A minibinder against holo-[acyl-carrier-protein] synthase

The target is holo-[acyl-carrier-protein] synthase from an unclassified Candidatus Melainabacteria organism, possibly one domain of it. The site is mostly a face of β-strands, with adjoining loops. All structures and binding outcomes here were computed, and none was measured.

Target sequence: MIENFFIGTDIECIKRFETIKPDDKFSEKVYTNIELEYCFKKQYPAQHLAVRFAAKEAIIKALSASGVLQVNYTDIEIRNDKNNIPTAKVNTNIMKSYKIKISLSHCEDKAIAFVLLEKVE

Starting binder, 93 residues: GYSMKMSKKDAEKILKNLEKLALEMFQANKNDDKAIDGILDFMPKLFLKLALALESEGDEIEFEIDMSDELMKALKKVLKKNGIKVNAKKIHH

A model of the two together, with the target as the first chain:
């Protein structure tokens, strides 16, 4: 039986993101402009930055488990839909063959992402 | 919701095998979109609860988690298959 599901997870310490600035080299490497604009308008940007980094790490892990490599952080964009539910868009041709679902959560000091990748076709 | 109690060794085993356990739950429910969404919702919450509880003192952990009776039953089945025993008691408010 061919496996159609792939899982990725990542947990991050929110404190690591408290010193991140929108113009840092880290920020330029990891986040899209839309993500930076969203996160830095928040009262506490660090938790939003941390959970998006966790999401990208988890997505890269899930894609790697499916045999897909060489996905850059900025190829991945996390947005909230009209119901304020997090979604991910991966700007590569490989996503024609996949459906992706993410679930994000955080507490006071940690952020976590859980990714389900389904191969379709 | 539920109050869950287990040894730290069992909690560490759940965390170490989290992706395997989740995959088993998704495969068992692959034709039930509501169950898939429920698993997606509770798994990161479980992971966070376990990670935080492992920072406490002692050889056992205890925490509360909000999940449906159906999901708890599915989780217990997967944990038992993987040799992990958890004491879970339903909480009524």
């Amino acid at each position: 039986m061919i496996e159609n599901f792939f899982i990725g997870t990542d947990i991050e310490c929110i404190k690591r993101f408290e010193t991140i600035k929108p113009d840092d080299k880290f920020s330029e490497k990891v986040y899209t402009n839309i993500e930076l604009e969203y996160c830095f308008k928040k009262q506490y940007p660090a938790q939003h930055l941390a959970v998006r980094f966790a999401a990208k790490e988890a997505i890269i892990k899930a894609l790697s488990a499916s045999g897909v490599l060489q996905v850059n952080y900025t190829d991945i964009e996390i947005r909230n839909d009209k119901n304020n539910i997090p979604t991910a868009k991966v700007n590569t041709n490989i996503m024609k063959s996949y459906k992706i679902k993410i679930s994000l959560s955080h507490c006071e000091d940690k952020a976590i992402a859980f990714v389900l990748l389904e191969k379709v076709e | 919701g539920y109050s869950m109690k287990m040894s730290k060794k069992d909690a560490e085993k759940i965390l170490k095998n989290l992706e395997k356990l989740a995959l088993e739950m998704f495969q068992a429910n692959k034709n039930d979109d509501k169950a898939i969404d429920g698993i997606l919702d509770f798994m990161p919450k479980l992971f966070l609860k376990l990670a935080l509880a492992l920072e406490s003192e002692g050889d056992e952990i205890e925490f509360e988690i909000d999940m449906s009776d159906e999901l708890m039953k599915a989780l217990k089945k997967v944990l038992k298959k993987n040799g992990i025993k958890v004491n879970a008691k339903k909480i009524h408010h």

The binder began with two helices against this face. Helix 1 covered target Phe5, Ile7, Thr9 and Phe114, while helix 2 ran from target Lys101 past Ser103 and Ile112 to Lys110. Every mutation below was made in the binder.

1. The first round put asparagine in place of Leu52, which had packed against target Cys107 from helix 2. Computed binding went up, and this became the current lead. Asn52 hydrogen-bonded to target Lys110, suggesting that a polar group suited this charged edge of the site.

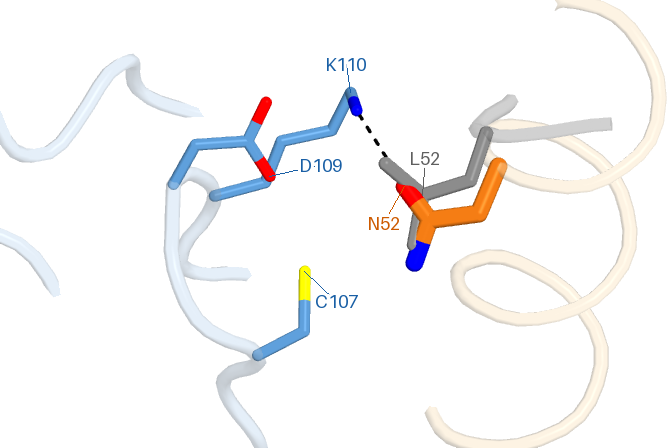
Asparagine in place of Leu52 near target Cys107, Asp109 and Lys110, with the old side chain gray, the new one orange and target residues blue. The close-ups each come from a single predicted structure, whose polar contacts are dashed; the text counts only contacts that most of the models share.

2. Next came valine in place of Leu40 and glutamate in place of Asp41. Leu40 had rested on target Lys101, Ile102, Ser103 and Phe114, while Asp41 only grazed Ser103. Predicted binding was essentially unchanged, so neither was kept. Val40 traded packing on Ile102 and Ser103 for target Leu116, and the backbones of both mutated residues hydrogen-bonded to Ser103.

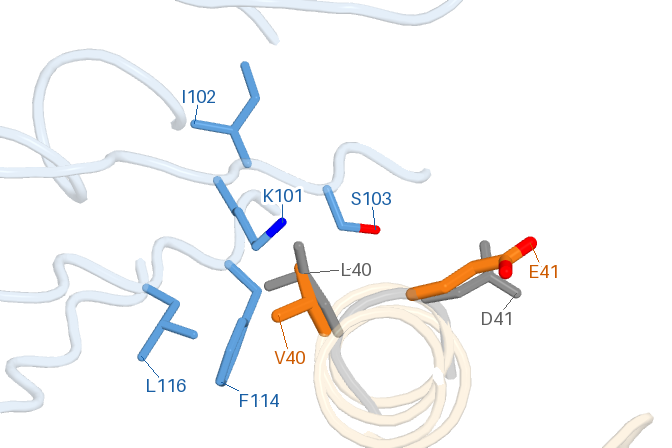
Valine in place of Leu40 and glutamate in place of Asp41, with target Lys101, Ser103, Phe114 and Leu116.

3. Valine in place of Leu40 was then tried alone, against the same target residues. It came out level in the prediction and was set aside. Val40 again reached target Leu116, and binder Ile36 settled against target Lys101, perhaps compensating for the shorter side chain.

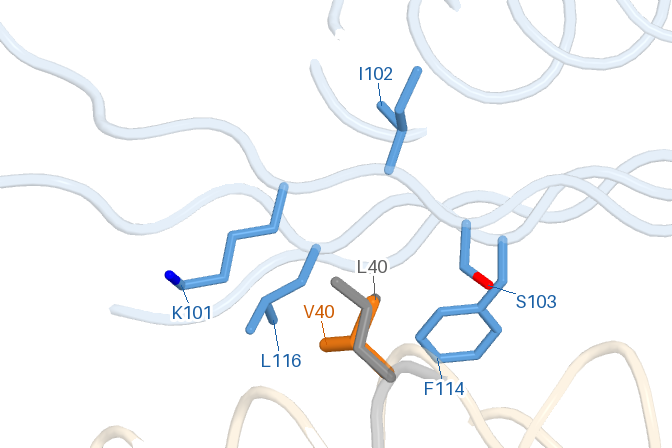
Valine in place of Leu40, with target Lys101, Ile102, Ser103, Phe114 and Leu116.

4. This round combined tryptophan in place of Leu18, which lay on target Phe114 from helix 1, with phenylalanine in place of Glu55, which paired with target Lys110 close to the like-charged Asp109. The pair was predicted to impair binding severely. Trp18 made only glancing contact with target Thr9 and Phe114, and Phe55 found no steady partner. Either a poorly fitting indole or the missing salt bridge could have been responsible.

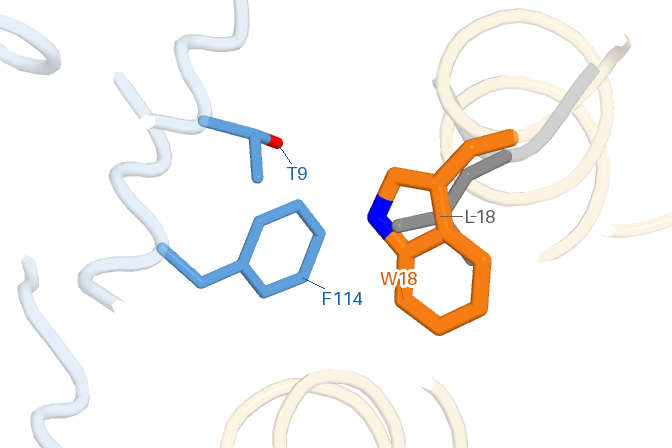
Tryptophan in place of Leu18, with target Thr9 and Phe114.

5. Helix 2 received glutamate in place of Asp33, which had no lasting target contact, and methionine in place of Phe47, which packed on target Ile11 and Ile112. The design came out ahead in the prediction and became the current lead. Glu33 formed a salt bridge with target Lys101, while Met47 kept both isoleucines and added Thr9. The longer acid and the more flexible hydrophobe may each have helped.

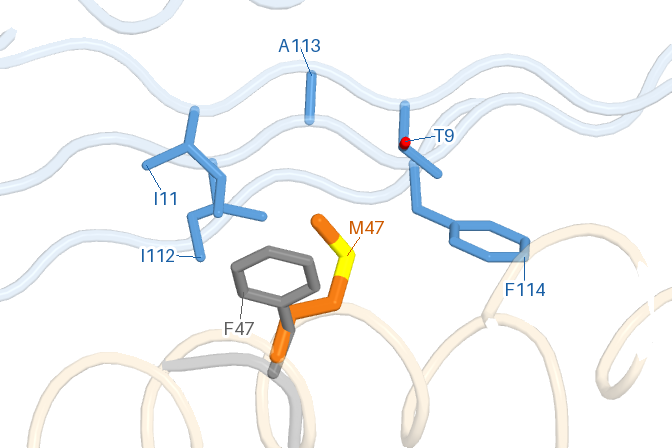
Methionine in place of Phe47, with target Thr9, Ile11 and Ile112.

6. Valine in place of Asp37, a salt-bridge partner of target Lys101, was paired with alanine in place of Leu40, which contacted target Lys101, Ser103 and Phe114. Computed binding went down sharply. Val37 scarcely reached the lysine, Ala40 lost its packing on Ser103, and binder Glu33 lost its salt bridge too. Binder Asp41 took up Lys101, but one acid apparently could not offset two lost bridges and thinner packing.

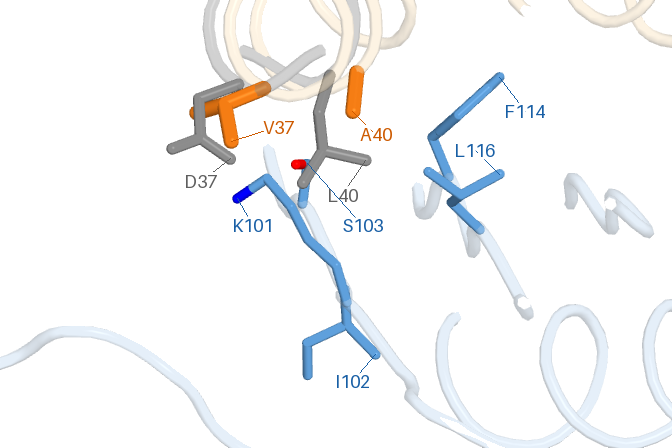
Alanine in place of Leu40 and valine in place of Asp37, with target Lys101, Ser103 and Phe114.

7. The mutations here were tyrosine in place of Ala22, which sat against target Phe114 in helix 1, and aspartate in place of Glu55, the partner of target Lys110. Together they were computed to be strongly unfavorable. The binder could not be placed reliably, so there were no contacts to interpret. A tyrosine might have been too bulky, though the shorter acid could also have mattered.

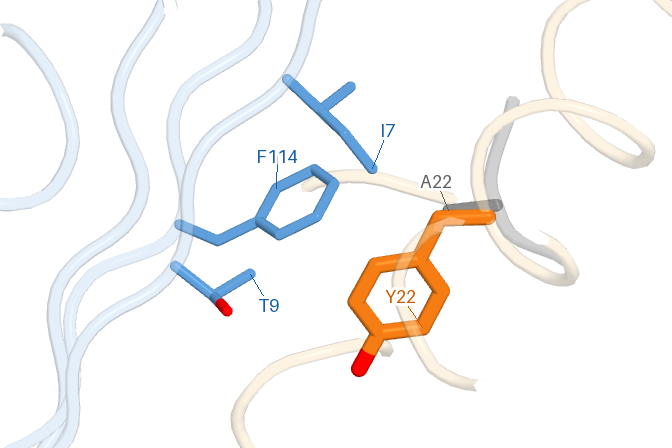
Tyrosine in place of Ala22, with target Ile7, Thr9 and Phe114.

8. Asparagine in place of Ala22, again facing target Phe114, came with alanine in place of Pro44, which lay over target Ser103, Ser105 and Phe114. This design fell far behind in the prediction, and its placement was also uncertain. Both replacements for Ala22 were larger and more polar, hinting at a tight, nonpolar spot, but neither was tested alone.

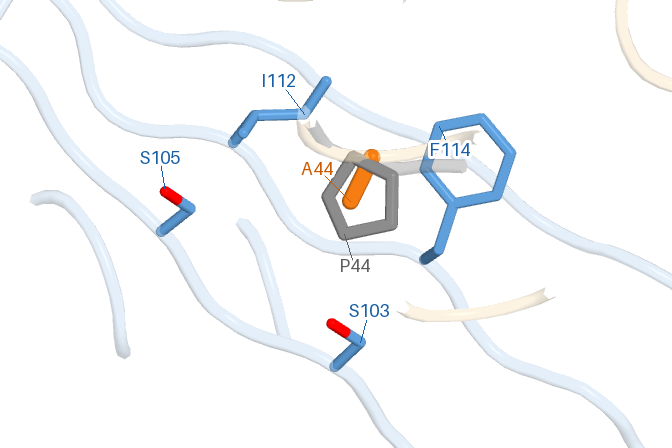
Alanine in place of Pro44, with target Ser103, Ser105, Ile112 and Phe114.

9. Valine in place of Leu40 returned, now with glutamine in place of Met47. The leucine had touched target Lys101, Ser103 and Phe114, and the methionine target Thr9, Ile11 and Ile112. The combination was expected to enhance affinity and became the current lead. Val40 packed on Lys101 and Leu116, joined at the lysine by binder Ile36. Gln47 stayed on Ile112 and hydrogen-bonded to Thr9, which binder Glu19 released. Since valine had been neutral earlier, the amide was the likelier contributor, although the background had changed.

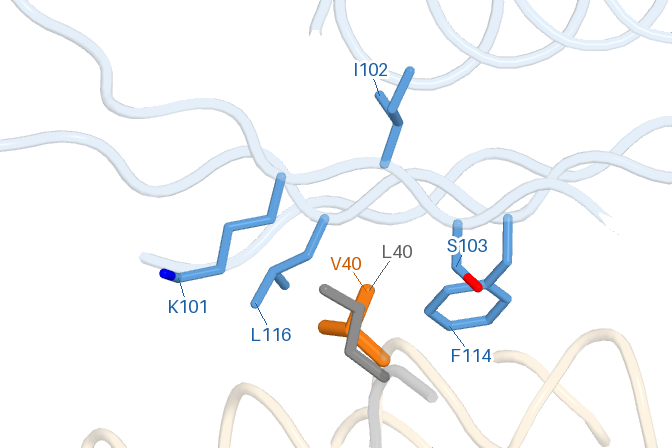
Valine in place of Leu40, with target Lys101, Ser103, Phe114 and Leu116.

10. Leucine in place of Ile36, which rested on target Lys101, accompanied methionine in place of Gln47, the hydrogen-bond partner of target Thr9. These were expected to reduce affinity greatly. Leu36 left the lysine and merely brushed target Phe5, while Met47 resumed its former packing and binder Glu19 returned to Thr9. Methionine had served in an earlier lead, so the loss may also have reflected Val40 needing support from Ile36.

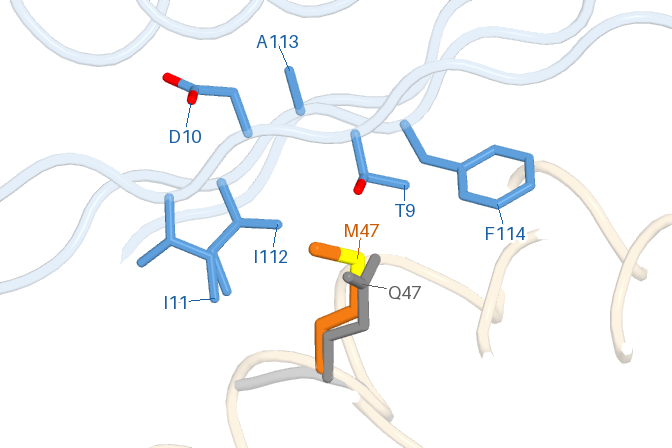
Methionine in place of Gln47, with target Thr9, Ile11 and Ile112.

11. The single mutation was glutamate in place of Asp41, whose backbone hydrogen-bonded to target Ser103. Computed binding held steady, and the aspartate stayed. Glu41 made the same main-chain bond, which presumably depended little on side-chain length.

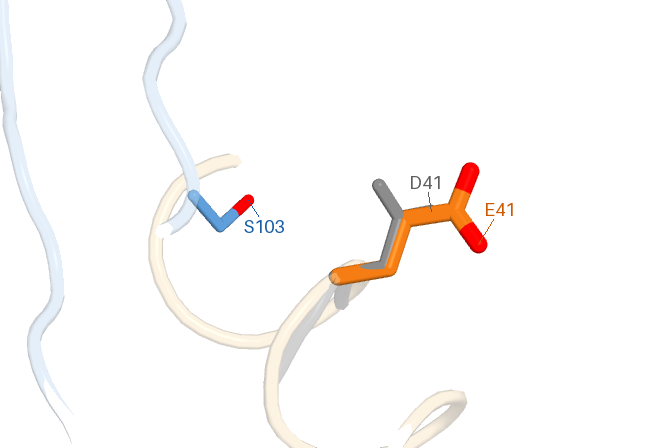
Glutamate in place of Asp41, with target Ser103.

12. This round tested leucine in place of Pro44, then seated on target Ser103, Ile112 and Phe114. It was predicted to impair binding badly. Leu44 added target Leu104, Ser105 and Ala113 to those contacts, but binder Leu48 slipped off target Ser105 and His106. The larger side chain probably disturbed how helix 2 lay on the strands.

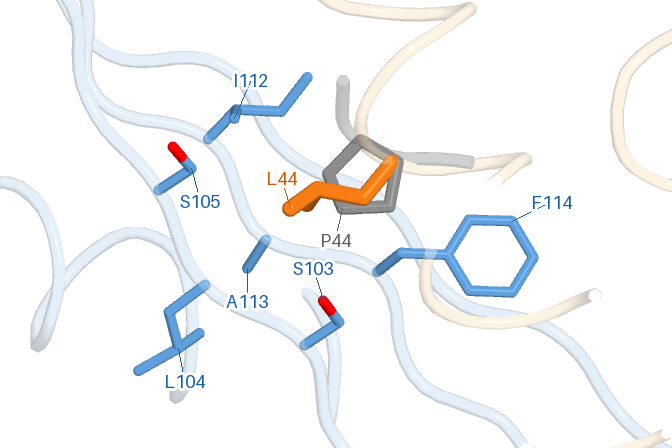
Leucine in place of Pro44, with target Ser103, Leu104, Ser105, Ile112, Ala113 and Phe114.

13. Leucine in place of Ile14 in helix 1 was combined with isoleucine in place of Leu71 in helix 3. Neither original residue held a target contact. The prediction showed no real difference, and neither mutation was retained. Both new side chains also stayed clear of the target, which likely explained the result.

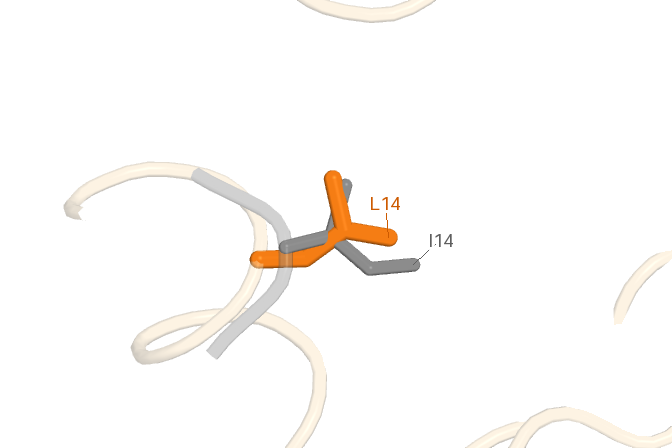
Leucine in place of Ile14, with no target residue near enough to draw.

14. Phenylalanine was put in place of Leu48, which nestled among target Ser105, His106, Cys107, Lys110 and Ile112. Computed binding went down steeply. Phe48 kept only Cys107 and Ile112, and binder Asp41, Gln47 and Asn52 all lost their hydrogen bonds to the target. The rigid ring seemed to fit poorly enough to shift its neighbors.

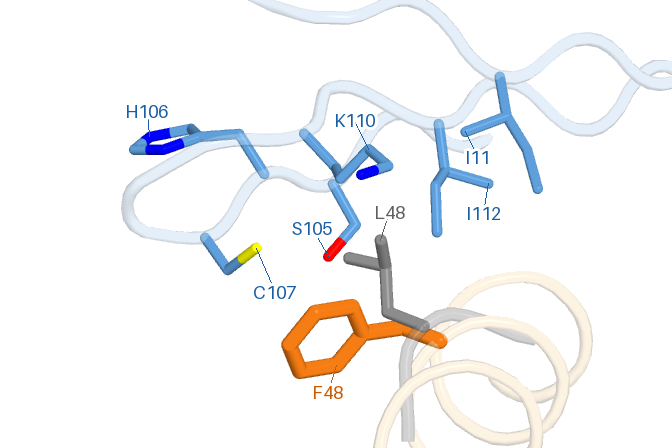
Phenylalanine in place of Leu48, with target Ser105, His106, Cys107, Lys110 and Ile112.

15. Isoleucine in place of Glu33 was tried with arginine in place of Leu48. The glutamate had bridged to target Lys101 near the like-charged Glu118, and the leucine had occupied the niche beside target Lys110. The pair was computed to be highly unfavorable, with no dependable binding arrangement. Removing an acid near one lysine and adding a positive charge near another were both plausible causes.

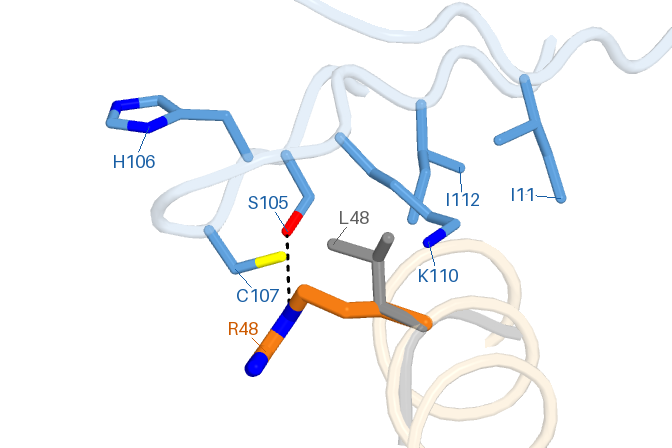
Arginine in place of Leu48, with target Ser105, His106, Cys107, Lys110 and Ile112.

16. Alanine in place of Gln27, which lightly touched target Phe5, came with aspartate in place of Leu48 in that same niche. The design came out far behind in the prediction. Ala27 reached target Ile2, but Asp48 retained only target Cys107 and Ile112, and binder Gln47 and Asn52 lost their hydrogen bonds. The resemblance to round 14 suggested that this spot needed leucine's shape and nonpolar character, though Ala27 may have contributed.

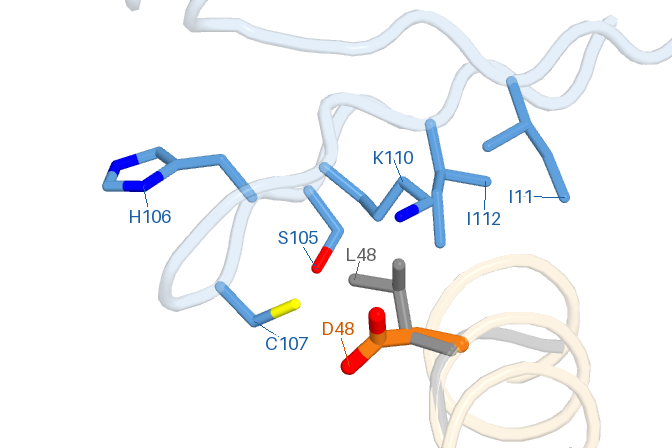
Aspartate in place of Leu48, with target Ser105, His106, Cys107, Lys110 and Ile112.

The best design was the lead from round 9, carrying Glu33, Val40, Gln47 and Asn52. It was predicted to bind far better than the start, with a confidently modelled interface.

Final sequence: GYSMKMSKKDAEKILKNLEKLALEMFQANKNDEKAIDGIVDFMPKLQLKLANALESEGDEIEFEIDMSDELMKALKKVLKKNGIKVNAKKIHH

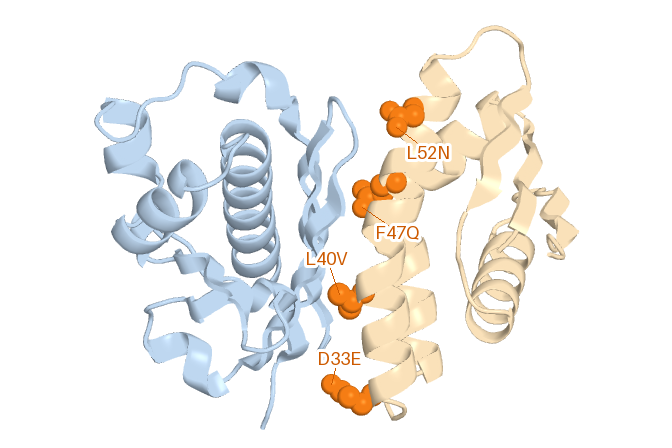
The final complex, with the target pale blue, the binder pale orange and side chains that differ from the start as orange spheres.

For this target, the predictions favor a closely fitted nonpolar center with polar partners around it. On helix 1, binder Leu18, Ala22, Leu23 and Phe26 cover the patch formed by target Phe5, Ile7, Phe114 and Leu116. On helix 2, they favor compact Pro44 over the strands and Leu48 beside target Cys107 and Ile112, with valine or leucine at 40 and Ile36 against target Lys101. The preferred polar arrangement has acids at binder 33 and 37 for target Lys101, glutamine at 47 for Thr9, and Asn52 and Glu55 for Lys110. Either acid serves at 41.

The clearest things to avoid are extra bulk at binder 44 and 48, where single mutations greatly weakened predicted binding. Paired mutations also argue, less directly, against enlarging residues 18 or 22, putting a charge at 48, or removing the acids that face the two target lysines.